Antibody Fv variants against a bacterial acyltransferase

The target is a bacterial acyltransferase: MNGALVMAEERIEIGSHCLISWNVGIADSDFHPLAPAQRIIDAHALAPFFKDRPPRPALRTAPVIISDNVWIGMNAIILKGVTIGENSVVAAGAVVTKSVPANVVVAGNPAVVTKQLDAS

The starting Fv, with heavy (H:) and light (L:) chains each numbered sequentially, is: VH: QVQLQQSGPRLVRPSQTLSLTCAISGDSITTFGEAWSWIRQSPSRGLEWLGRTLYFFSLTRDYAVSVKSRITVNPDTSRNQFTLQLNSVTPEDTALYYCARGIFKGVALYFDYWGQGTLVTVSS VL: QSALTQPASVSGSPGQSITISCTGTSSVIAFLDSLSWYQQHPDKAPKVLLYDVNERPSGVSSRFSGSKSGNTASLTISGLQAEDQADYHCSSPDGSTNYVFGGGTKLTVL

Here is the predicted structure of the unmutated complex.
């Protein structure tokens, strides 16, 4: 994986024969809580100069699975809980928010099916 | 209104090829992002998706793993129809066969128009 | 067996609400946000009721609604009517070349 950022809090699985391009982000968490009060707590927990830092609030996580023979284009982002089906292609710059079926191309933000791959 | 009309033989002998045709009216087989599928139903296995053809710049095909070695789905753009060919059939291929239109909404595919169904019996 | 499990049958009286479950195995859990529901009357083709868990195509009654919690999707039929007596199927993609259907649920209106 050339220049990809893989940030696993729970689990990220990558199948065989995958091509993952530059600057791809794969993350199985939200990184921070959505609730504003919890996010303030998280900011204090992460502050490097605080002496009495609180524990981090719980993060929302869900596993990410990249199936076999998947191609992920440069600058694509794969979000928590997403499975990319076999042989599928994530176009450059796509933001994948939902699981992608097999044998398709997805593009855009949020990523949608734009092409089916031919059976060969 | 979209309608799918099926035709083809209802009795096929083992080892032969099952062939069915689905004629489309009120829509085009080349409409962007629409997937034209074959689905069958039997008491023992319920509904099974078999394969599809769809147009995204060119017509392409995708098949269920369970039948991939025996199936061909052929579009005919000039007649606005598509066919199922299932080779080397056995009695386990006896089922009610449907054609259906699949619609992609984002990453989801669902089947909104179905043909009338063709009960195909495979026996000697 | 199927990666989507449905009860074989459910029943309800006119005017009641009933719920039909569809439980995914590990192979389809990630795809349950793309789950659809079909109604099938005897000797008829299936008719789509919902896609993406709870989205209704044009022309489908608002009595049909959907939800998802964990590994289980649910179809709810409110204000049960005699014509709701049918088979109901859930369907989802999986991570291979298959679309998977549940085994179906026969709804009897008492």
């Amino acid at each position: 994986m050339n220049g990809a950022l893989v940030m696993a809090e729970e689990r990220i699985e990558i199948g065989s024969h995958c091509l993952i391009s530059w600057n791809v982000g794969i993350a199985d968490s939200d990184f921070h809580p959505l609730a504003p009060a919890q996010r303030i707590i998280d900011a204090h927990a992460l502050a490097p100069f605080f002496k009495d830092r609180p524990p981090r609030p719980a993060l929302r996580t869900a596993p990410v699975i990249i199936s076999d023979n998947v191609w992920i284009g440069m600058n694509a982002i794969i979000l928590k809980g997403v499975t990319i089906g076999e042989n599928s292609v994530v176009a450059a710059g796509a933001v994948v928010t939902k699981s992608v079926p097999a044998n398709v191309v997805v593009a855009g933000n949020p990523a949608v099916v734009t092409k089916q791959l031919d059976a060969s | 209104q979209v309608q799918l009309q099926q035709s083809g033989p209802r009795l096929v002998r083992p080892s032969q090829t099952l062939s069915l045709t689905c004629a489309i009216s009120g829509d085009s087989i080349t409409t962007f992002g629409e997937a034209w599928s074959w689905i069958r139903q039997s008491p023992s296995r319920g509904l099974e998706w078999l394969g599809r053809t769809l147009y995204f710049f060119s017509l392409t095909r995708d098949y269920a793993v369970s039948v991939k070695s025996r199936i061909t789905v052929n579009p005919d753009t000039s007649r606005n129809q598509f066919t199922l060919q299932l080779n080397s059939v056995t009695p386990e291929d006896t089922a009610l066969y449907y054609c259906a239109r699949g619609i992609f909404k984002g990453v989801a595919l669902y089947f909104d128009y179905w043909g009338q169904g063709t009960l195909v019996t495979v026996s000697s | 067996q199927s990666a989507l499990t449905q009860p074989a049958s459910v029943s309800g009286s006119p005017g009641q609400s009933i719920t039909i479950s569809c439980t995914g195995t590990s192979s389809v859990i990630a795809f349950l946000d793309s789950l659809s529901w079909y109604q099938q009357h005897p000797d008829k083709a299936p008719k789509v009721l919902l896609y993406d868990v709870n989205e209704r195509p044009s022309g489908v009654s608002s009595r049909f609604s959907g939800s998802k919690s964990g590994n289980t999707a649910s179809l709810t039929i409110s204000g049960l009517q005699a014509e709701d007596q049918a088979d109901y199927h859930c369907s989802s993609p999986d991570g291979s070349t298959n679309y998977v259907f549940g085994g179906g649920t026969k709804l009897t209106v008492l």

All structures and binding effects here are computed predictions, not measurements.

The first mutant, H:R61->D + L:A30->L, is predicted to bind worse than the starting design, which remains the running best. Originally, H:R61 in CDR-H2 hydrogen bonds through its backbone to target D118 and A119, and L:A30 in CDR-L1 does likewise to target S99. The mutant cannot be placed reliably, so repulsion near D118 or crowding near S99 are only guesses.

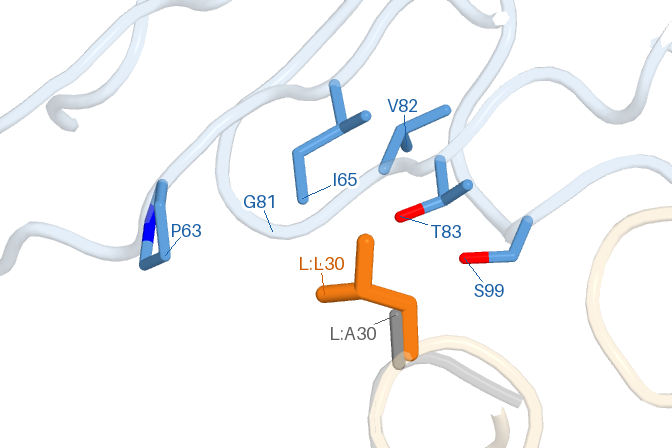
L:A30->L laid onto the earlier pose near target T83 and S99, with the old side chain gray, the new one orange and target residues blue. Only one of the repeated predictions is pictured each time, with dashes for its possible hydrogen bonds; only those that persist from model to model count as bonds in the text.

After H:T60->V + L:T97->G, the binder is expected to hold on more loosely than the running best. H:T60 in CDR-H2 hydrogen bonds to target Q116 and rests against D118, while L:T97 in CDR-L3 grazes target A102 and N103. Both edits remove a hydroxyl, but with no dependable model of the complex, the cause stays open.

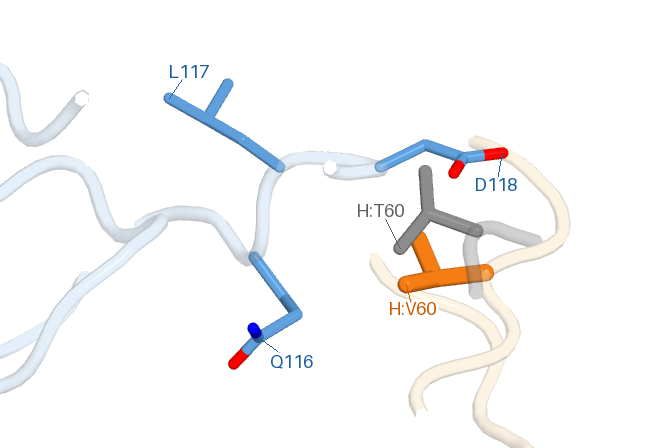
H:T60->V beside target Q116, L117 and D118.

The single edit H:F56->Y hurts predicted binding. This CDR-H2 phenylalanine lies along the target strand from V113 to Q116. Tyrosine adds only a hydroxyl, which may be awkward to fit or bury there, though the mutant's pose is too uncertain to confirm that. Phenylalanine stays.

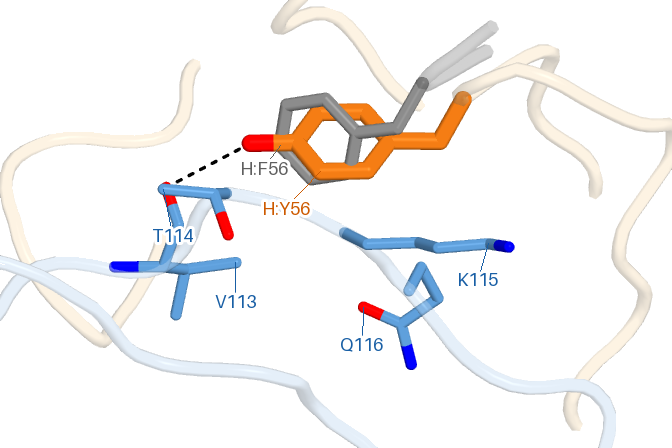
H:F56->Y along target V113 to Q116.

The H:R61->I + L:A30->Q mutant should bind less tightly than the running best, and is dropped. The original residues use their backbones to bond to target D118, A119 and S99. A branched isoleucine or a longer glutamine could disturb that fit, but no trustworthy pose shows whether either does.

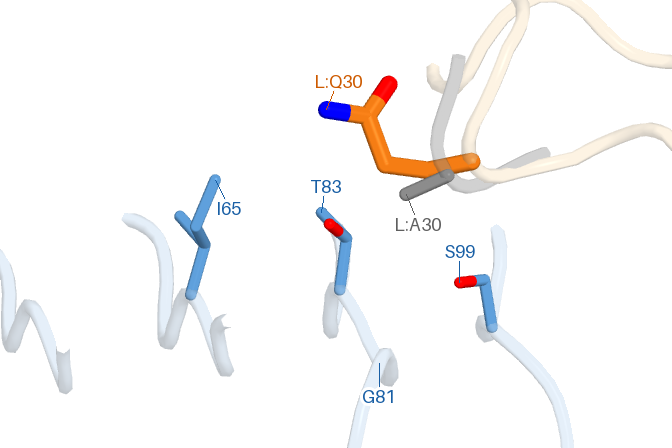
L:A30->Q near target I65, G81, T83 and S99.

According to the prediction, H:F57->D binds far better than the running best. The old CDR-H2 phenylalanine only brushes target T114, whereas aspartate forms a salt bridge with target K115. The likely benefit is that an underused hydrophobic ring gives way to a charge that complements the nearby lysine. This mutant becomes the running best.

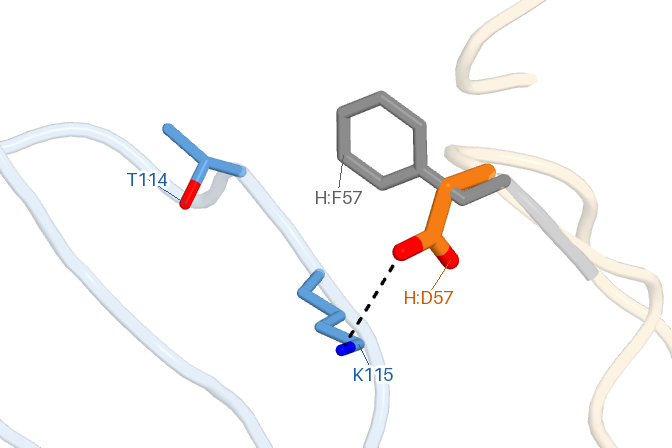
H:F57->D beside target T114 and K115.

With L:D94->T + L:T97->S, the modelled binder holds on more tightly than the running best. In CDR-L3, L:D94 has no lasting target contact, while threonine lightly touches target P101 and A102. L:T97 only skims target A102, while serine hydrogen bonds to N103. Small, neutral polar residues seem to suit this target loop, although neither edit can be credited alone. Both carry forward.

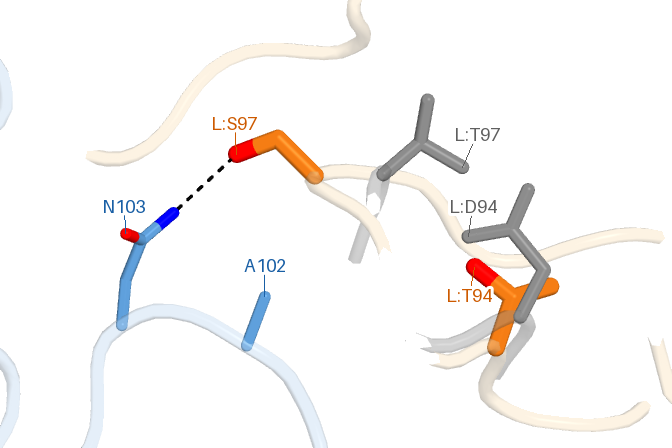
L:D94->T + L:T97->S near target A102 and N103.

The pair H:F32->R + H:L54->T helps computed binding and becomes the running best. In CDR-H1, H:F32 scarcely reaches target T114, whereas arginine hydrogen bonds to its backbone. In CDR-H2, threonine keeps the packing that H:L54 makes with target Q116 and adds a hydrogen bond to it. Polar side chains may suit this polar stretch better than hydrophobic ones, but the gain cannot be assigned to either edit or either bond.

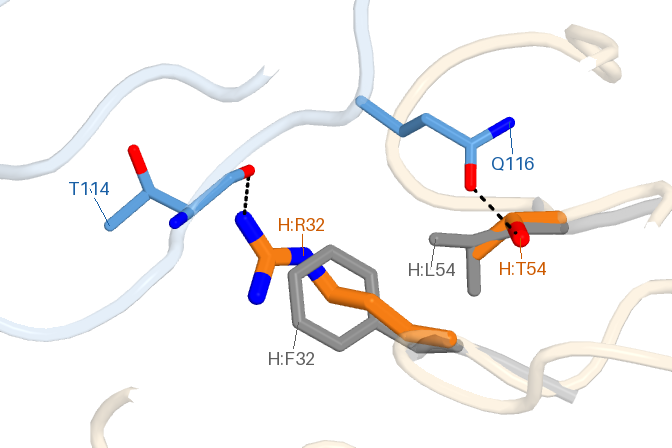
H:F32->R + H:L54->T beside target T114 and Q116.

The H:G106->Y + L:S96->G mutant is expected to bind less tightly than the running best. At H:106 in CDR-H3, tyrosine keeps glycine's backbone bond to target V113 and adds packing against V112. L:96 in CDR-L3 stays in faint contact with target E86 and A102, and L:P93 now leans on target P101. These contacts do not explain the loss. Removing one glycine and adding another may change the loops' preferred shapes, and neither edit is kept.

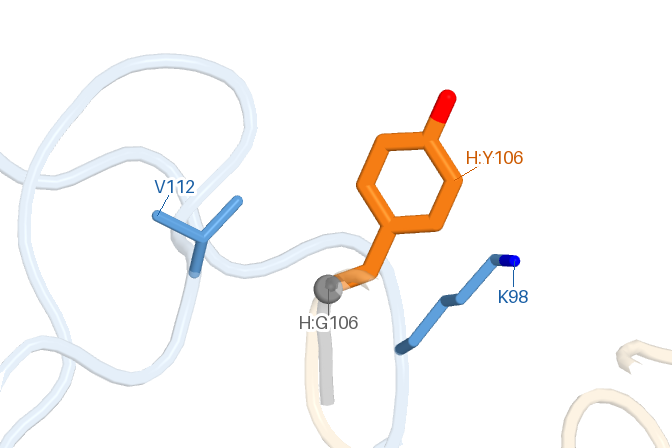
H:G106->Y near target K98 and V112.

In the prediction, H:R32->L + L:S96->K binds about the same as the running best, which stays. Leucine loses arginine's bond to the target T114 backbone, while lysine turns a glancing contact with target E86 into a salt bridge. The two changes may cancel, or neither may matter much.

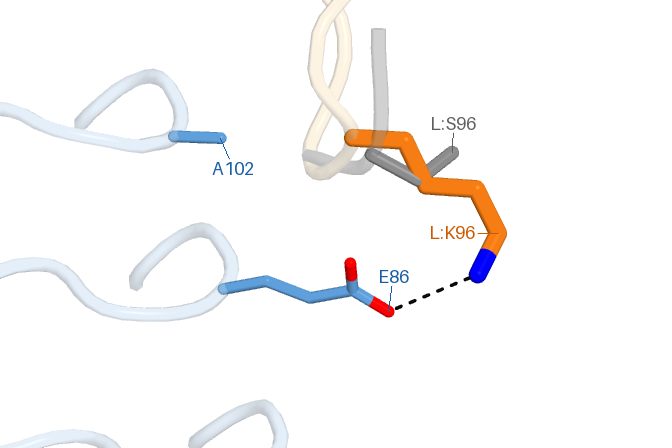
L:S96->K near target E86 and A102.

After L:D52->E + L:G95->H, the binder should hold on about as tightly as the running best. L:D52 in CDR-L2 only just reaches target K98 in the running best, and the longer glutamate makes a salt bridge with it. Histidine in CDR-L3 keeps glycine's backbone bond to target E86 and also packs against that residue. The extra contacts perhaps only repay the cost of ordering and desolvating these side chains. Neither edit carries forward.

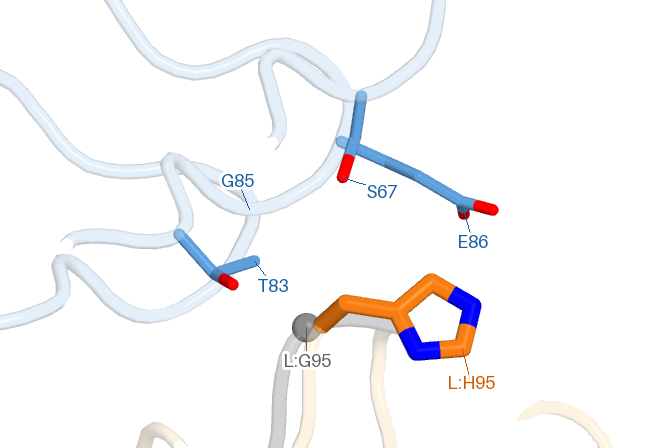
L:G95->H near target S67, T83, G85 and E86.

Together, H:T60->V + H:R61->N neither help nor hurt predicted binding, so the running best stands. Valine trades threonine's hydrogen bonds with target Q116 for packing along Q116 to D118. Asparagine loses the backbone bonds to target D118 and A119, and only brushes L117 and D118. Elsewhere, H:R32 and H:T54 lose their hydrogen bonds to the target, and H:R52 stops packing against Q116. Either valine's packing compensates, or these contacts are worth less than they look. This tolerance also casts suspicion on L:T97->G in the second mutant, though the background differs.

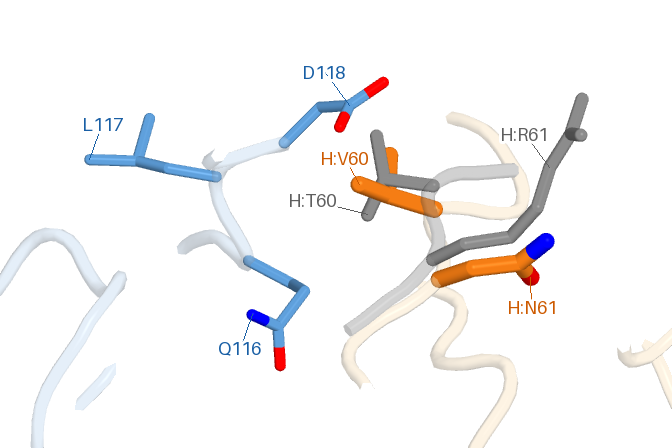
H:T60->V + H:R61->N beside target Q116, L117 and D118.

The H:V107->F + L:N98->F mutant is predicted to bind far less tightly than the running best, and is discarded. H:V107 in CDR-H3 sits against target K98, while L:N98 in CDR-L3 has no persistent target contact. Large rings might crowd the interface or distort the loops, but no reliable pose emerges to separate those possibilities.

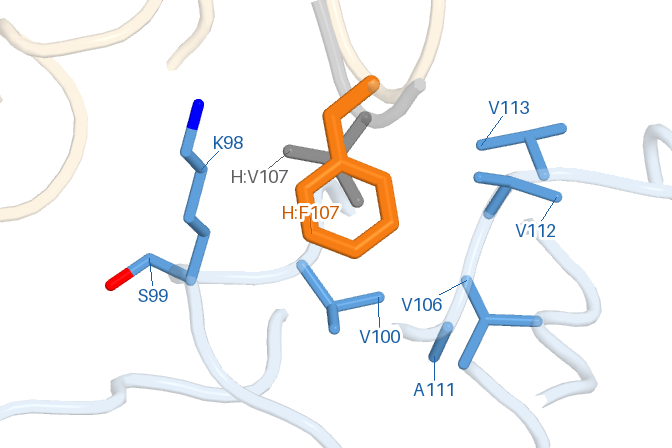
H:V107->F among target K98 to V100, V106 and A111 to V113.

According to the prediction, H:R32->K binds much like the running best, so arginine stays. Lysine keeps the positive charge but loses the bond to the target T114 backbone and finds no stable replacement. As with leucine, this suggests that the bond contributes little. The earlier gain may owe more to H:L54->T or to removing the phenylalanine.

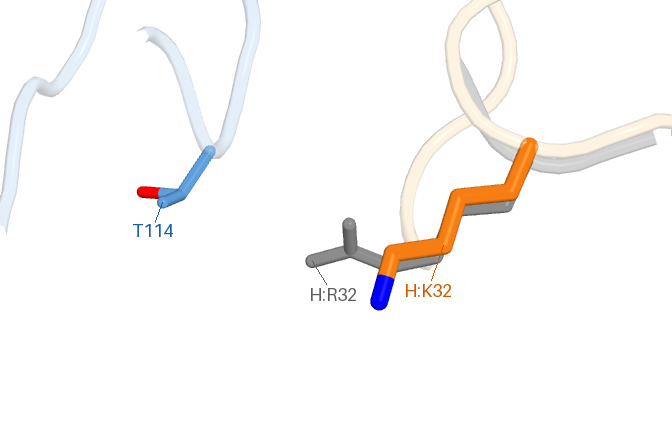
H:R32->K near target T114.

After H:R61->Q, the binder's computed grip is about as tight as that of the running best, and the edit is not kept. Glutamine retains the backbone bond to target A119 and loses the one to D118. Neither that lost bond nor arginine's charge appears essential. The earlier losses with aspartate and isoleucine could therefore reflect those particular side chains or the accompanying L:A30 edits.

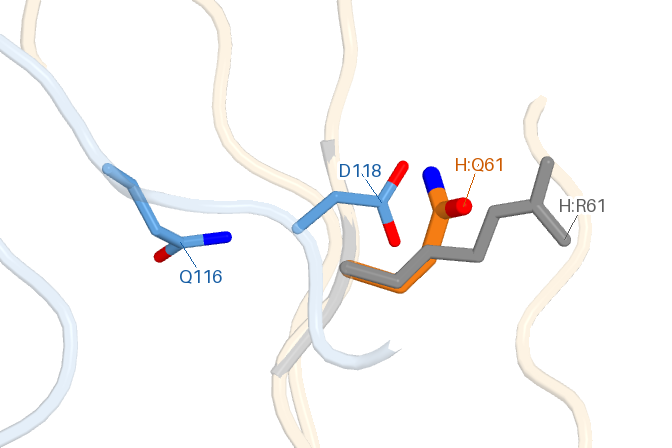
H:R61->Q near target Q116 and D118.

The best design overall carries H:F32->R + H:L54->T + H:F57->D + L:D94->T + L:T97->S and is predicted to bind far better than the start: VH: QVQLQQSGPRLVRPSQTLSLTCAISGDSITTRGEAWSWIRQSPSRGLEWLGRTTYFDSLTRDYAVSVKSRITVNPDTSRNQFTLQLNSVTPEDTALYYCARGIFKGVALYFDYWGQGTLVTVSS VL: QSALTQPASVSGSPGQSITISCTGTSSVIAFLDSLSWYQQHPDKAPKVLLYDVNERPSGVSSRFSGSKSGNTASLTISGLQAEDQADYHCSSPTGSSNYVFGGGTKLTVL

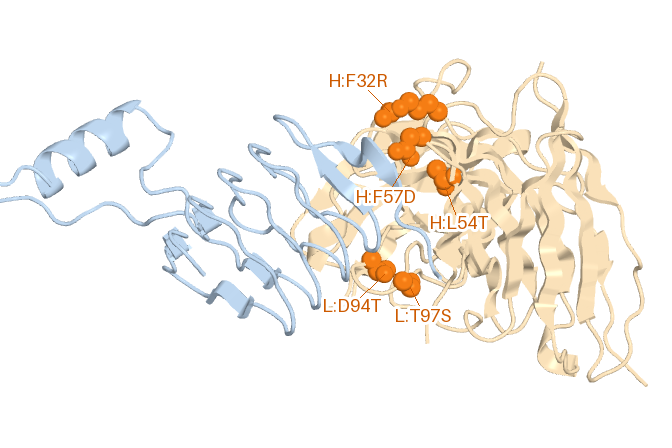
The final complex, with the target pale blue, the binder pale orange and side chains that differ from the start as orange spheres.

The predictions favor a binder whose CDR-H2 follows the target from V113 to A119. The clearest preferences, each from a single edit, are aspartate at H:57 facing target K115 and phenylalanine over tyrosine at H:56. Polar H:R52, H:T54 and H:T60 surround target Q116, although valine at H:60 is tolerated alongside asparagine at H:61. In CDR-L3, small neutral hydroxyl residues at L:94 and L:97 are favored as a pair near target P101 to N103.

The modelled interface also rests on hydrophobic packing by H:F104 against target V113, H:V107 against K98, and L:F31 against T83, S99 and V100. Framework H:D62 bonds to target N103, and L:A30, L:G95 and H:G106 supply backbone bonds. The predictions argue against added bulk at L:30, H:106, H:107 and L:98, and against glycine at L:96 or L:97, though all that evidence comes from paired edits. H:32 and H:61 accept some substitution, and mutants that add salt bridges to target E86 or K98 show no net predicted gain, so an extra contact alone is not a reason to keep an edit.